# Side-chain substitutions in a nanobody against a DUF4440 protein

The target is a bacterial DUF4440 domain-containing protein: MSILAKYNAAMEAKDEAAMNEILHDDYKFTMHASGNVLGKADVIKWAMSGDIKRDKIRVLFENDEIGVEHAFVTFNDGNTEAVMAVFKYQDGKMISLETGATKIPK

The starting binder is a nanobody: QLQLVESGGGLVQAGGSMRLSCAASGFSYILAMGWHRQAPGKQRELVAKIDSGGADYDDSVKGRFTISRDNTKNTVYLQMNSLKVEDTAVYYCAAVRPGYYPNVTYWGQGTQVTVSS

This is the structural model for those sequences.
Amino acid sequence: MSILAKYNAAMEAKDEAAMNEILHDDYKFTMHASGNVLGKADVIKWAMSGDIKRDKIRVLFENDEIGVEHAFVTFNDGNTEAVMAVFKYQDGKMISLETGATKIPK
Amino acid sequence: QLQLVESGGGLVQAGGSMRLSCAASGFSYILAMGWHRQAPGKQRELVAKIDSGGADYDDSVKGRFTISRDNTKNTVYLQMNSLKVEDTAVYYCAAVRPGYYPNVTYWGQGTQVTVSS
Repeated sequence: MSILAKYNAAMEAKDEAAMNEILHDDYKFTMHASGNVLGKADVIKWAMSGDIKRDKIRVLFENDEIGVEHAFVTFNDGNTEAVMAVFKYQDGKMISLETGATKIPK
Repeated sequence: QLQLVESGGGLVQAGGSMRLSCAASGFSYILAMGWHRQAPGKQRELVAKIDSGGADYDDSVKGRFTISRDNTKNTVYLQMNSLKVEDTAVYYCAAVRPGYYPNVTYWGQGTQVTVSS
């Protein structure tokens, strides 16, 4: 399975062990609007929390260096965002995430 | 649903101490919690925040205020010592849940803190 395919399965299953294998120890998700950077531990805690539900996942591109996918993300508070995600890979693991997102009106 | 409920405010003499509490309910994940305050005629300003990287304080309260969080109860506290008259304000609890666009901040109703000379 590709790195993105493993990631998408682990997120759906809330599989913490799989997430620990997929994410590089130096993983960083940069939140551009706030300037916050979430590391591996924080992202896994968020992924396990039940705060997000992803659907209509489309893998748009993947090679040994990057993976690109689009998904609709609904948060526990009922808000939905359309998210374009770019993951970078290092040593066969995800090492960074950057996103562009559009808020979907209720 | 999502709620933040502050408690602990009231009247206190200058030089005194007070502890504020804020209980969060309905959140699946909270990126950060914090306290803001708003004095009459002024903008709401950050007082203290706490996340996985630790606590940060406004310079005006460093050494006097301490923020802490009980993750098992989704509750944040603000211990306020050596209170000054200029600390008088409505104190609002804030909780930030992450988003891929901007983060979303939820606010409590506020609790009045009045410091008399």

The target site combines strand residues such as Phe29, Phe75 and Val83, helical Asp42, Lys45 and Trp46, and loops bearing Asp51, Asn76 and Asp77. The nanobody meets it mainly through its CDR1 and CDR3 loops. Numbering is sequential along each chain and follows no antibody scheme.

All structures here, and all judgments of whether binding improves, are computed rather than measured. Each candidate is built on and compared with the baseline, the best design so far.

## S28L

Q: What is the verdict on S28L?

A: Beneficial, by prediction. In CDR1, Ser28 touches target Asp51 and hydrogen-bonds to Asn76. Leucine gives up that bond but touches both residues and also reaches target Ser49 and Gly50. The broader packing probably outweighs the loss, and Leu28 joins the baseline.

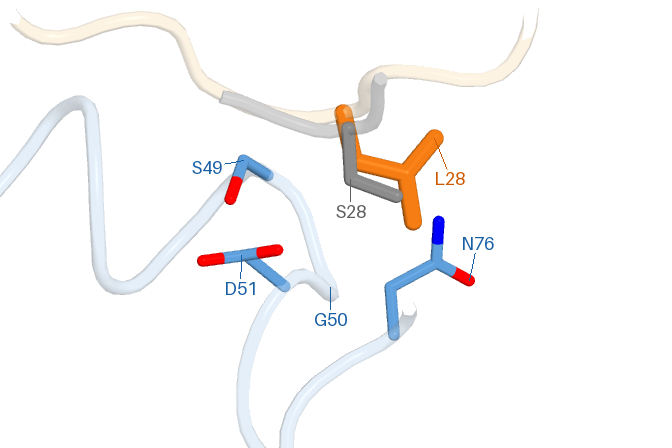
S28L beside target Ser49, Gly50, Asp51 and Asn76, with the old side chain gray, the new one orange and target residues blue. Here and below, any dashes link polar atoms that lie close in one sampled model; the text counts only contacts that most of the models share.

## Y100T

Q: In which direction does Y100T shift affinity?

A: Downward; predicted affinity drops. In CDR3, Tyr100 nestles against target Phe29, Trp46, Val73, Phe75, Val83 and Thr99. Threonine keeps the backbone hydrogen bond to target Glu81 but loses this largely hydrophobic patch, presumably because it is too small to fill it.

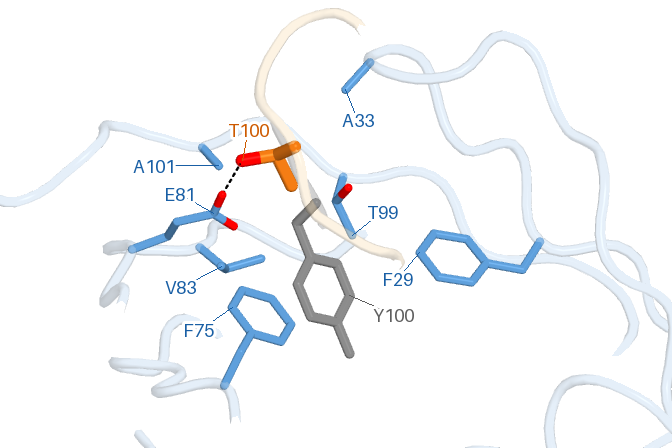
Y100T with target Phe29, Phe75, Glu81 and Val83.

## L28H and Y29E

Q: Does binding get worse or better with L28H plus Y29E?

A: Far worse, by prediction. Baseline Leu28 covers target Ser49 to Asp51, while binder Tyr29 lies against target Lys45, Trp46 and Asp51. The candidate cannot be placed reliably. Glutamate might be repelled by target Asp51, but neither substitution is tested alone.

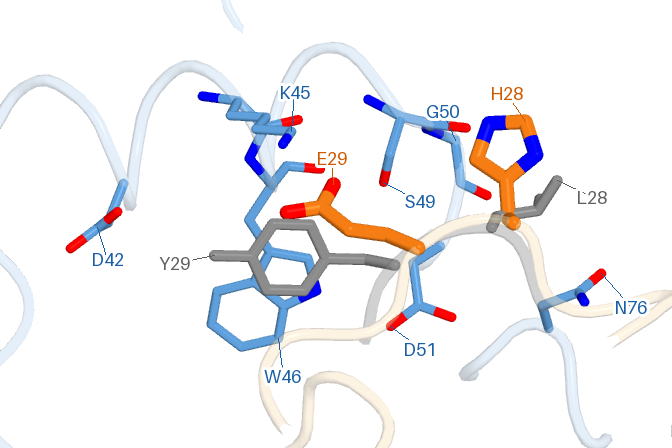
L28H and Y29E laid onto the baseline's pose, near target Lys45, Trp46, Asp51 and Asn76.

## R97S

Q: How should we judge R97S?

A: As detrimental to predicted binding. Arg97 in CDR3 rests on target Phe75 and forms a salt bridge with Asp77. Serine offers only a hydrogen bond to that aspartate, suggesting that arginine's reach, charge or both matter.

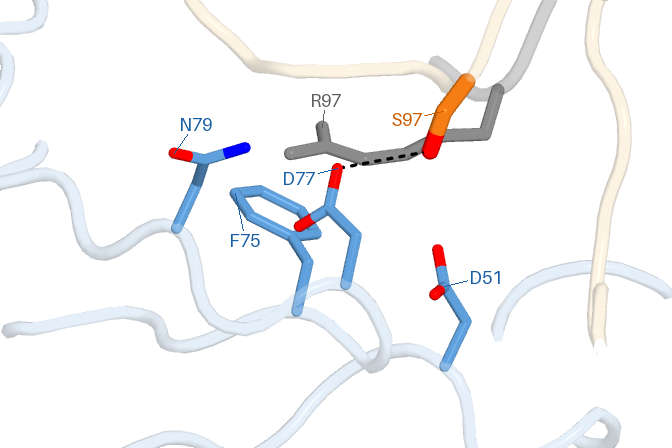
R97S near target Phe75 and Asp77.

## Y101M

Q: Which way does Y101M move affinity?

A: Downward, in the model. Like tyrosine, methionine at this CDR3 position touches target Glu81 and Ala101 and hydrogen-bonds to Glu81 through its backbone. It even adds target Thr102, so the contacts do not explain the decline.

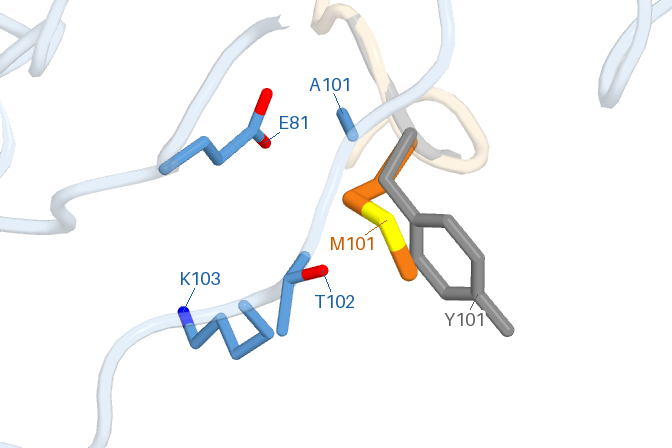
Y101M beside target Glu81, Ala101 and Thr102.

## Y29T and P102Q

Q: Is binding better or worse with Y29T and P102Q?

A: It is expected to be worse. Binder Thr29 keeps target Trp46 and hydrogen-bonds to Asp51, but loses Lys45, while binder Leu28 lets go of target Gly50 and Asn76. CDR3 position 102 only grazes the target either way. Looser CDR1 packing may be responsible, though the substitutions are not separated.

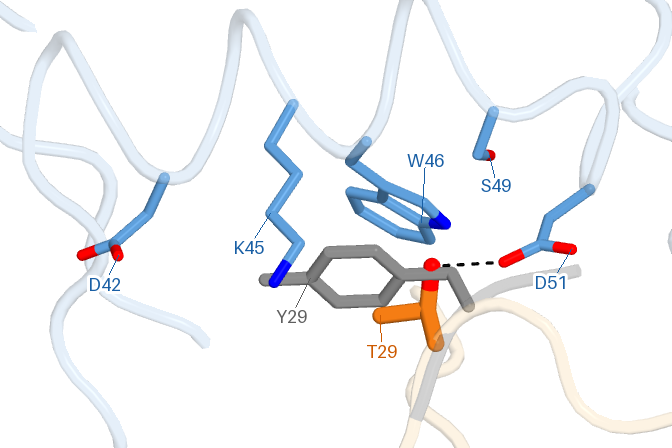
Y29T with target Lys45, Trp46 and Asp51.

## P98E

Q: What is the verdict on P98E?

A: Strongly detrimental, by prediction. Pro98 in CDR3 sits against target Trp46, and with glutamate no dependable pose emerges. Replacing a rigid, nonpolar ring with a flexible, charged side chain may disturb both packing and loop shape.

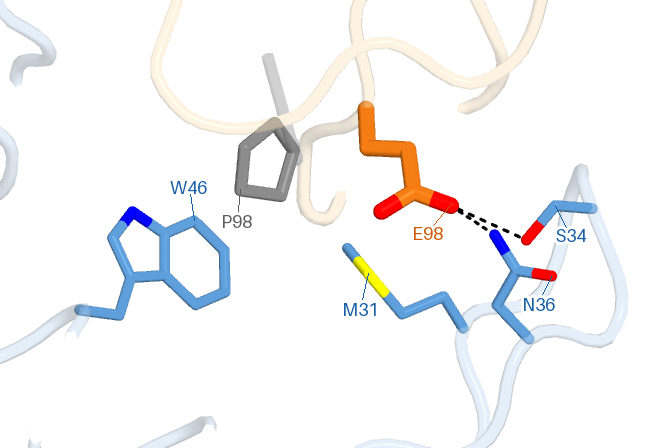
P98E near target Met31, Asn36 and Trp46.

## R97M

Q: Where does R97M send affinity?

A: Down, as computed. Methionine touches target Asp77 but cannot form arginine's salt bridge, and the contact with target Phe75 disappears. As with serine, binder Asn103 also loses its hydrogen bond to target Asn36. A long side chain without the charge appears insufficient.

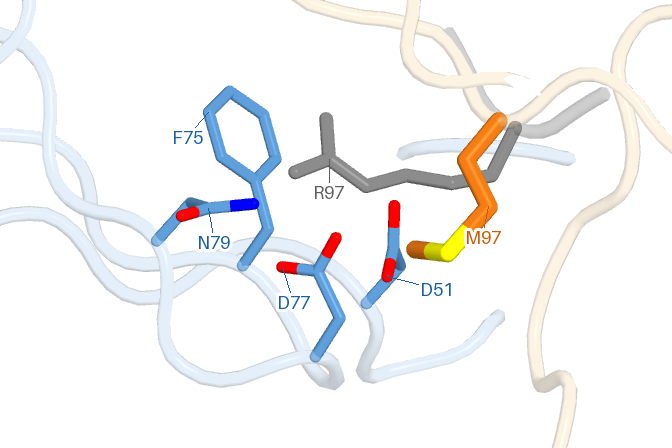
R97M beside target Phe75 and Asp77.

## Y29F and S52G

Q: Do Y29F and S52G make binding worse or better?

A: Worse, the model suggests. Lacking tyrosine's hydroxyl, binder Phe29 keeps target Lys45 and Trp46 but loses Asp51. In CDR2, glycine removes Ser52's faint contact with target Asp42. Either loss could contribute.

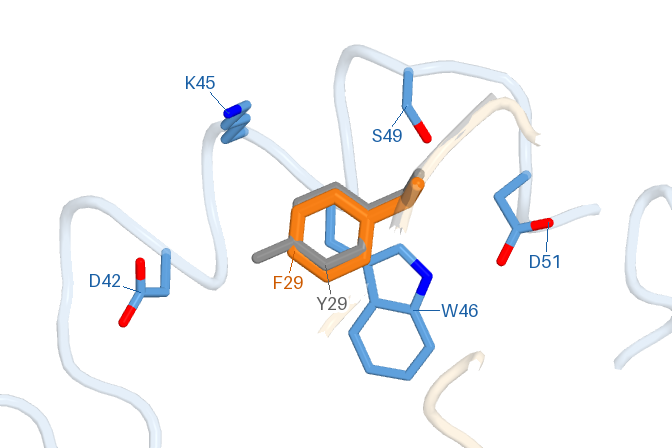
Y29F with target Lys45, Trp46 and Asp51.

## L28S and P98T

Q: How do L28S and P98T fare together?

A: They are predicted to be very detrimental, leaving no trustworthy pose. The pair replaces Leu28, which covers target Ser49 and Gly50, and Pro98, which meets target Trp46. Because the starting binder forms an interface with Ser28, P98T is the likelier cause of so large a drop.

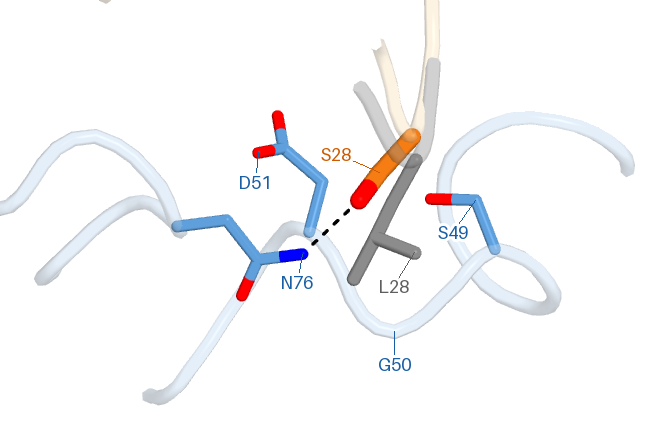
L28S near target Ser49, Gly50, Asp51 and Asn76.

## G26Q and P98L

Q: In which direction do G26Q and P98L shift affinity?

A: Sharply downward, by prediction. In the baseline, the backbone of CDR1 Gly26 hydrogen-bonds to target Asn76, and binder Pro98 meets target Trp46. The candidate's placement is too uncertain to read contacts. Glycine and proline both have unusual backbone preferences, so either replacement could reshape a loop.

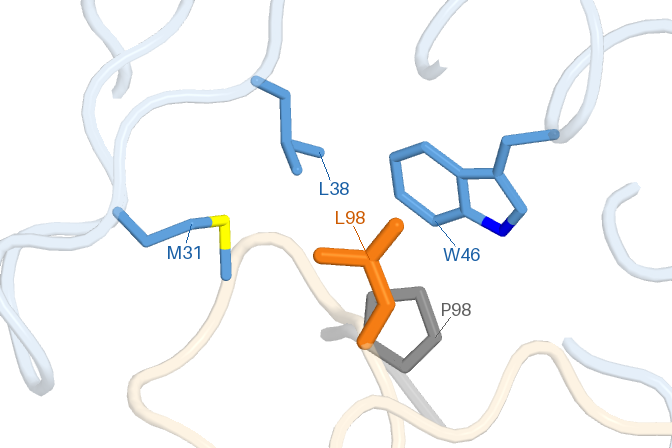
P98L beside target Met31, Leu38 and Trp46.

## Y100V

Q: Does binding improve or worsen with Y100V?

A: It is expected to worsen. Valine keeps the backbone bond to target Glu81 and touches Val83, Thr99 and Ala101, but misses target Phe29, Trp46, Val73 and Phe75. Hydrophobicity apparently cannot make up for the reach of tyrosine's ring.

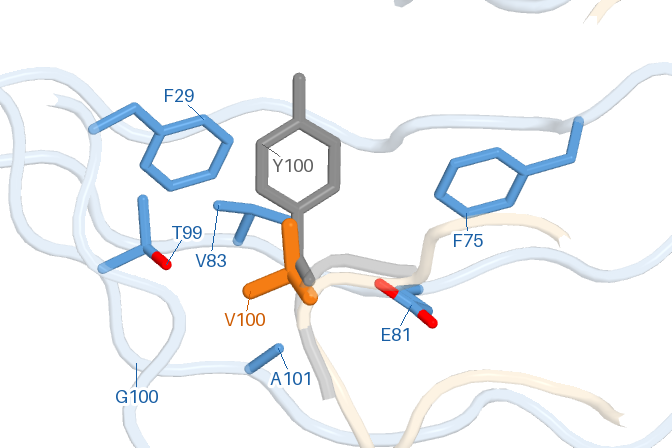
Y100V with target Phe29, Phe75, Val83 and Thr99.

## P102S

Q: What is the verdict on P102S?

A: Beneficial, in the model. Serine, like proline, only brushes target Ala33 and Glu81, while binder Tyr101 gains target Thr102. These contacts explain little, though a more flexible backbone might help CDR3 settle. Ser102 joins Leu28 in the baseline.

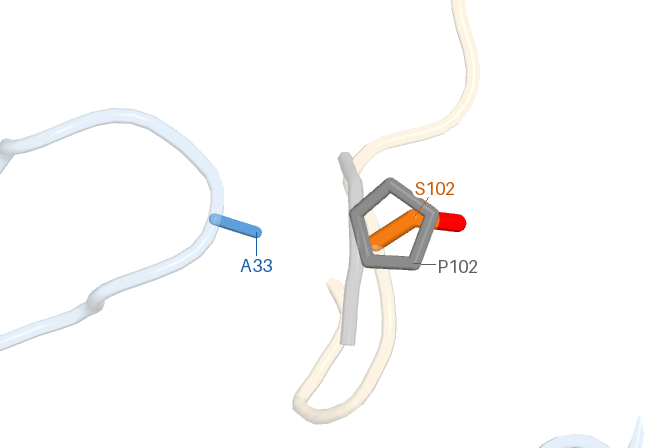
P102S beside target Ala33.

## L31K and V96T

Q: Which way do L31K and V96T move affinity?

A: Upward; predicted affinity rises. In CDR1, Leu31 hardly reaches target Asn36 and Leu38, whereas lysine lies against Leu38 and forms a salt bridge with Asp42. Binder Pro98 also gains target Leu38, and binder Tyr100 gains target Leu97 and a backbone bond to Thr99, although binder Tyr29 and Tyr101 shed some contacts.

CDR3 position 96 has no lasting target contact before or after. The salt bridge is a plausible explanation, but an indirect effect of Thr96 cannot be excluded. Both substitutions enter the baseline.

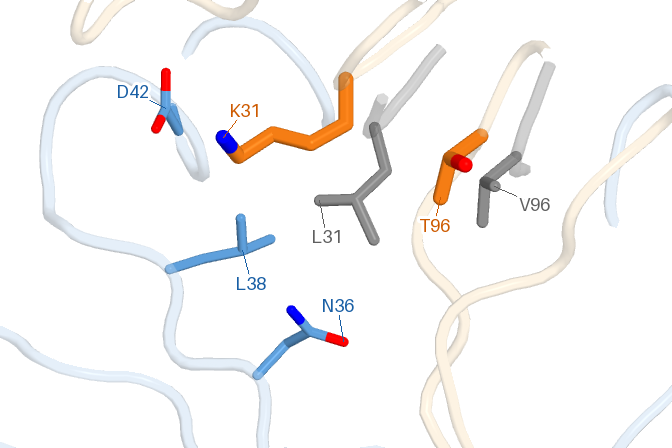
L31K and V96T with target Asn36, Leu38 and Asp42.

## N103H

Q: Is binding worse or better with N103H?

A: Neither; predicted binding is about the same. Histidine preserves this CDR3 position's packing against target Met31 and Asn36 but loses the hydrogen bonds to Ser34 and Asn36. Those bonds may add little net benefit. The baseline keeps Asn103.

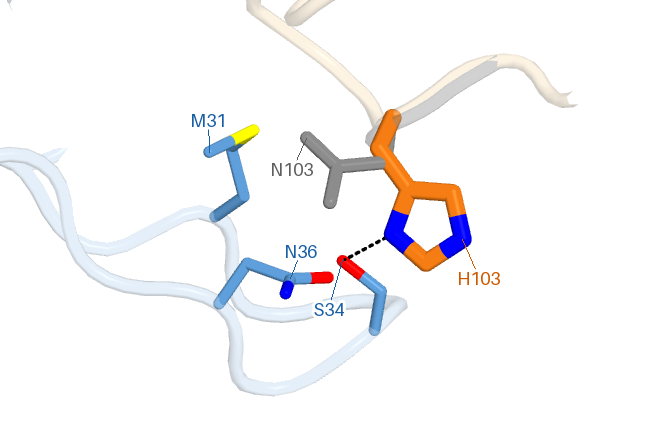
N103H near target Met31, Ser34 and Asn36.

## S52V and P98N

Q: How should we judge S52V with P98N?

A: As highly detrimental to predicted binding, with no credible pose. Valine lacks the hydroxyl of Ser52, which now hydrogen-bonds to target Asp42, and polar asparagine replaces the proline against target Leu38 and Trp46. Earlier candidates cast suspicion on P98N, but both could matter.

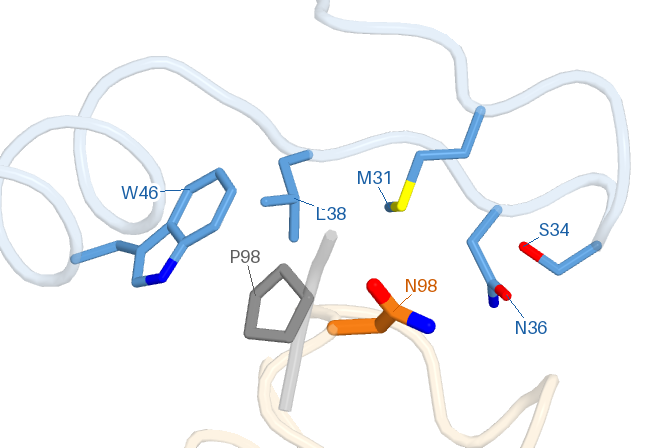
P98N laid onto the baseline's pose, near target Asn36, Leu38 and Trp46.

## P98I

Q: Where does P98I send affinity?

A: Down, as computed. Isoleucine retains target Leu38 and Trp46 and adds Asn36, while binder Gly99 gains backbone bonds to target Ser34 and Asn36. However, binder Tyr100 loses target Ile52, Leu97 and its backbone bond to Thr99. The local gains seem to come at the expense of the tyrosine's fit.

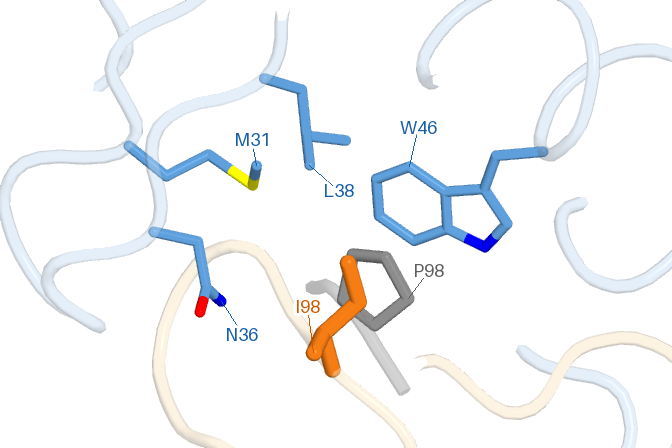
P98I with target Met31, Asn36, Leu38 and Trp46.

## The resulting design

The best design carries S28L, L31K, V96T and P102S. Its interface is modelled with confidence, and it is predicted to bind far better than the starting nanobody.

Its sequence is: QLQLVESGGGLVQAGGSMRLSCAASGFLYIKAMGWHRQAPGKQRELVAKIDSGGADYDDSVKGRFTISRDNTKNTVYLQMNSLKVEDTAVYYCAATRPGYYSNVTYWGQGTQVTVSS

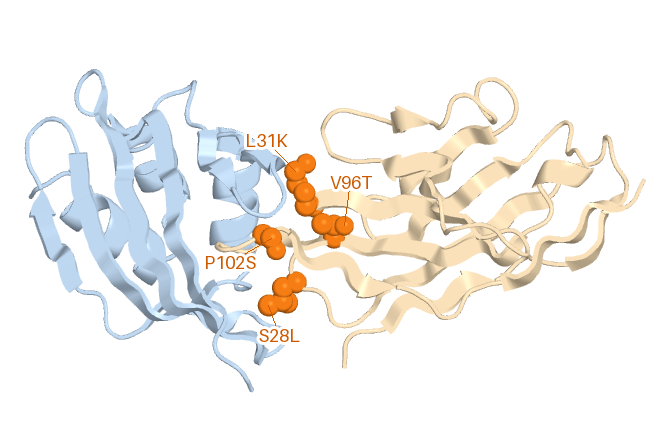
The final complex, with the target pale blue, the binder pale orange and side chains that differ from the start as orange spheres.

## What this target wants

In CDR3, the predictions favor a large aromatic, Tyr100, in the target's hydrophobic patch, Pro98 against target Trp46, and a long, positive Arg97 beside target Asp77. Serine is preferred to proline at binder position 102, and position 103 accepts asparagine or histidine.

In CDR1, they favor the broader packing of Leu28 and retaining Tyr29 against target Lys45 and Trp46. Binder Lys31 near target Asp42 is favored together with binder Thr96. The evidence for positions 29 and 31 comes only from paired substitutions.

The predictions argue against shrinking the binder's Tyr100, neutralizing Arg97, exchanging Tyr101 for methionine and, above all, replacing Pro98.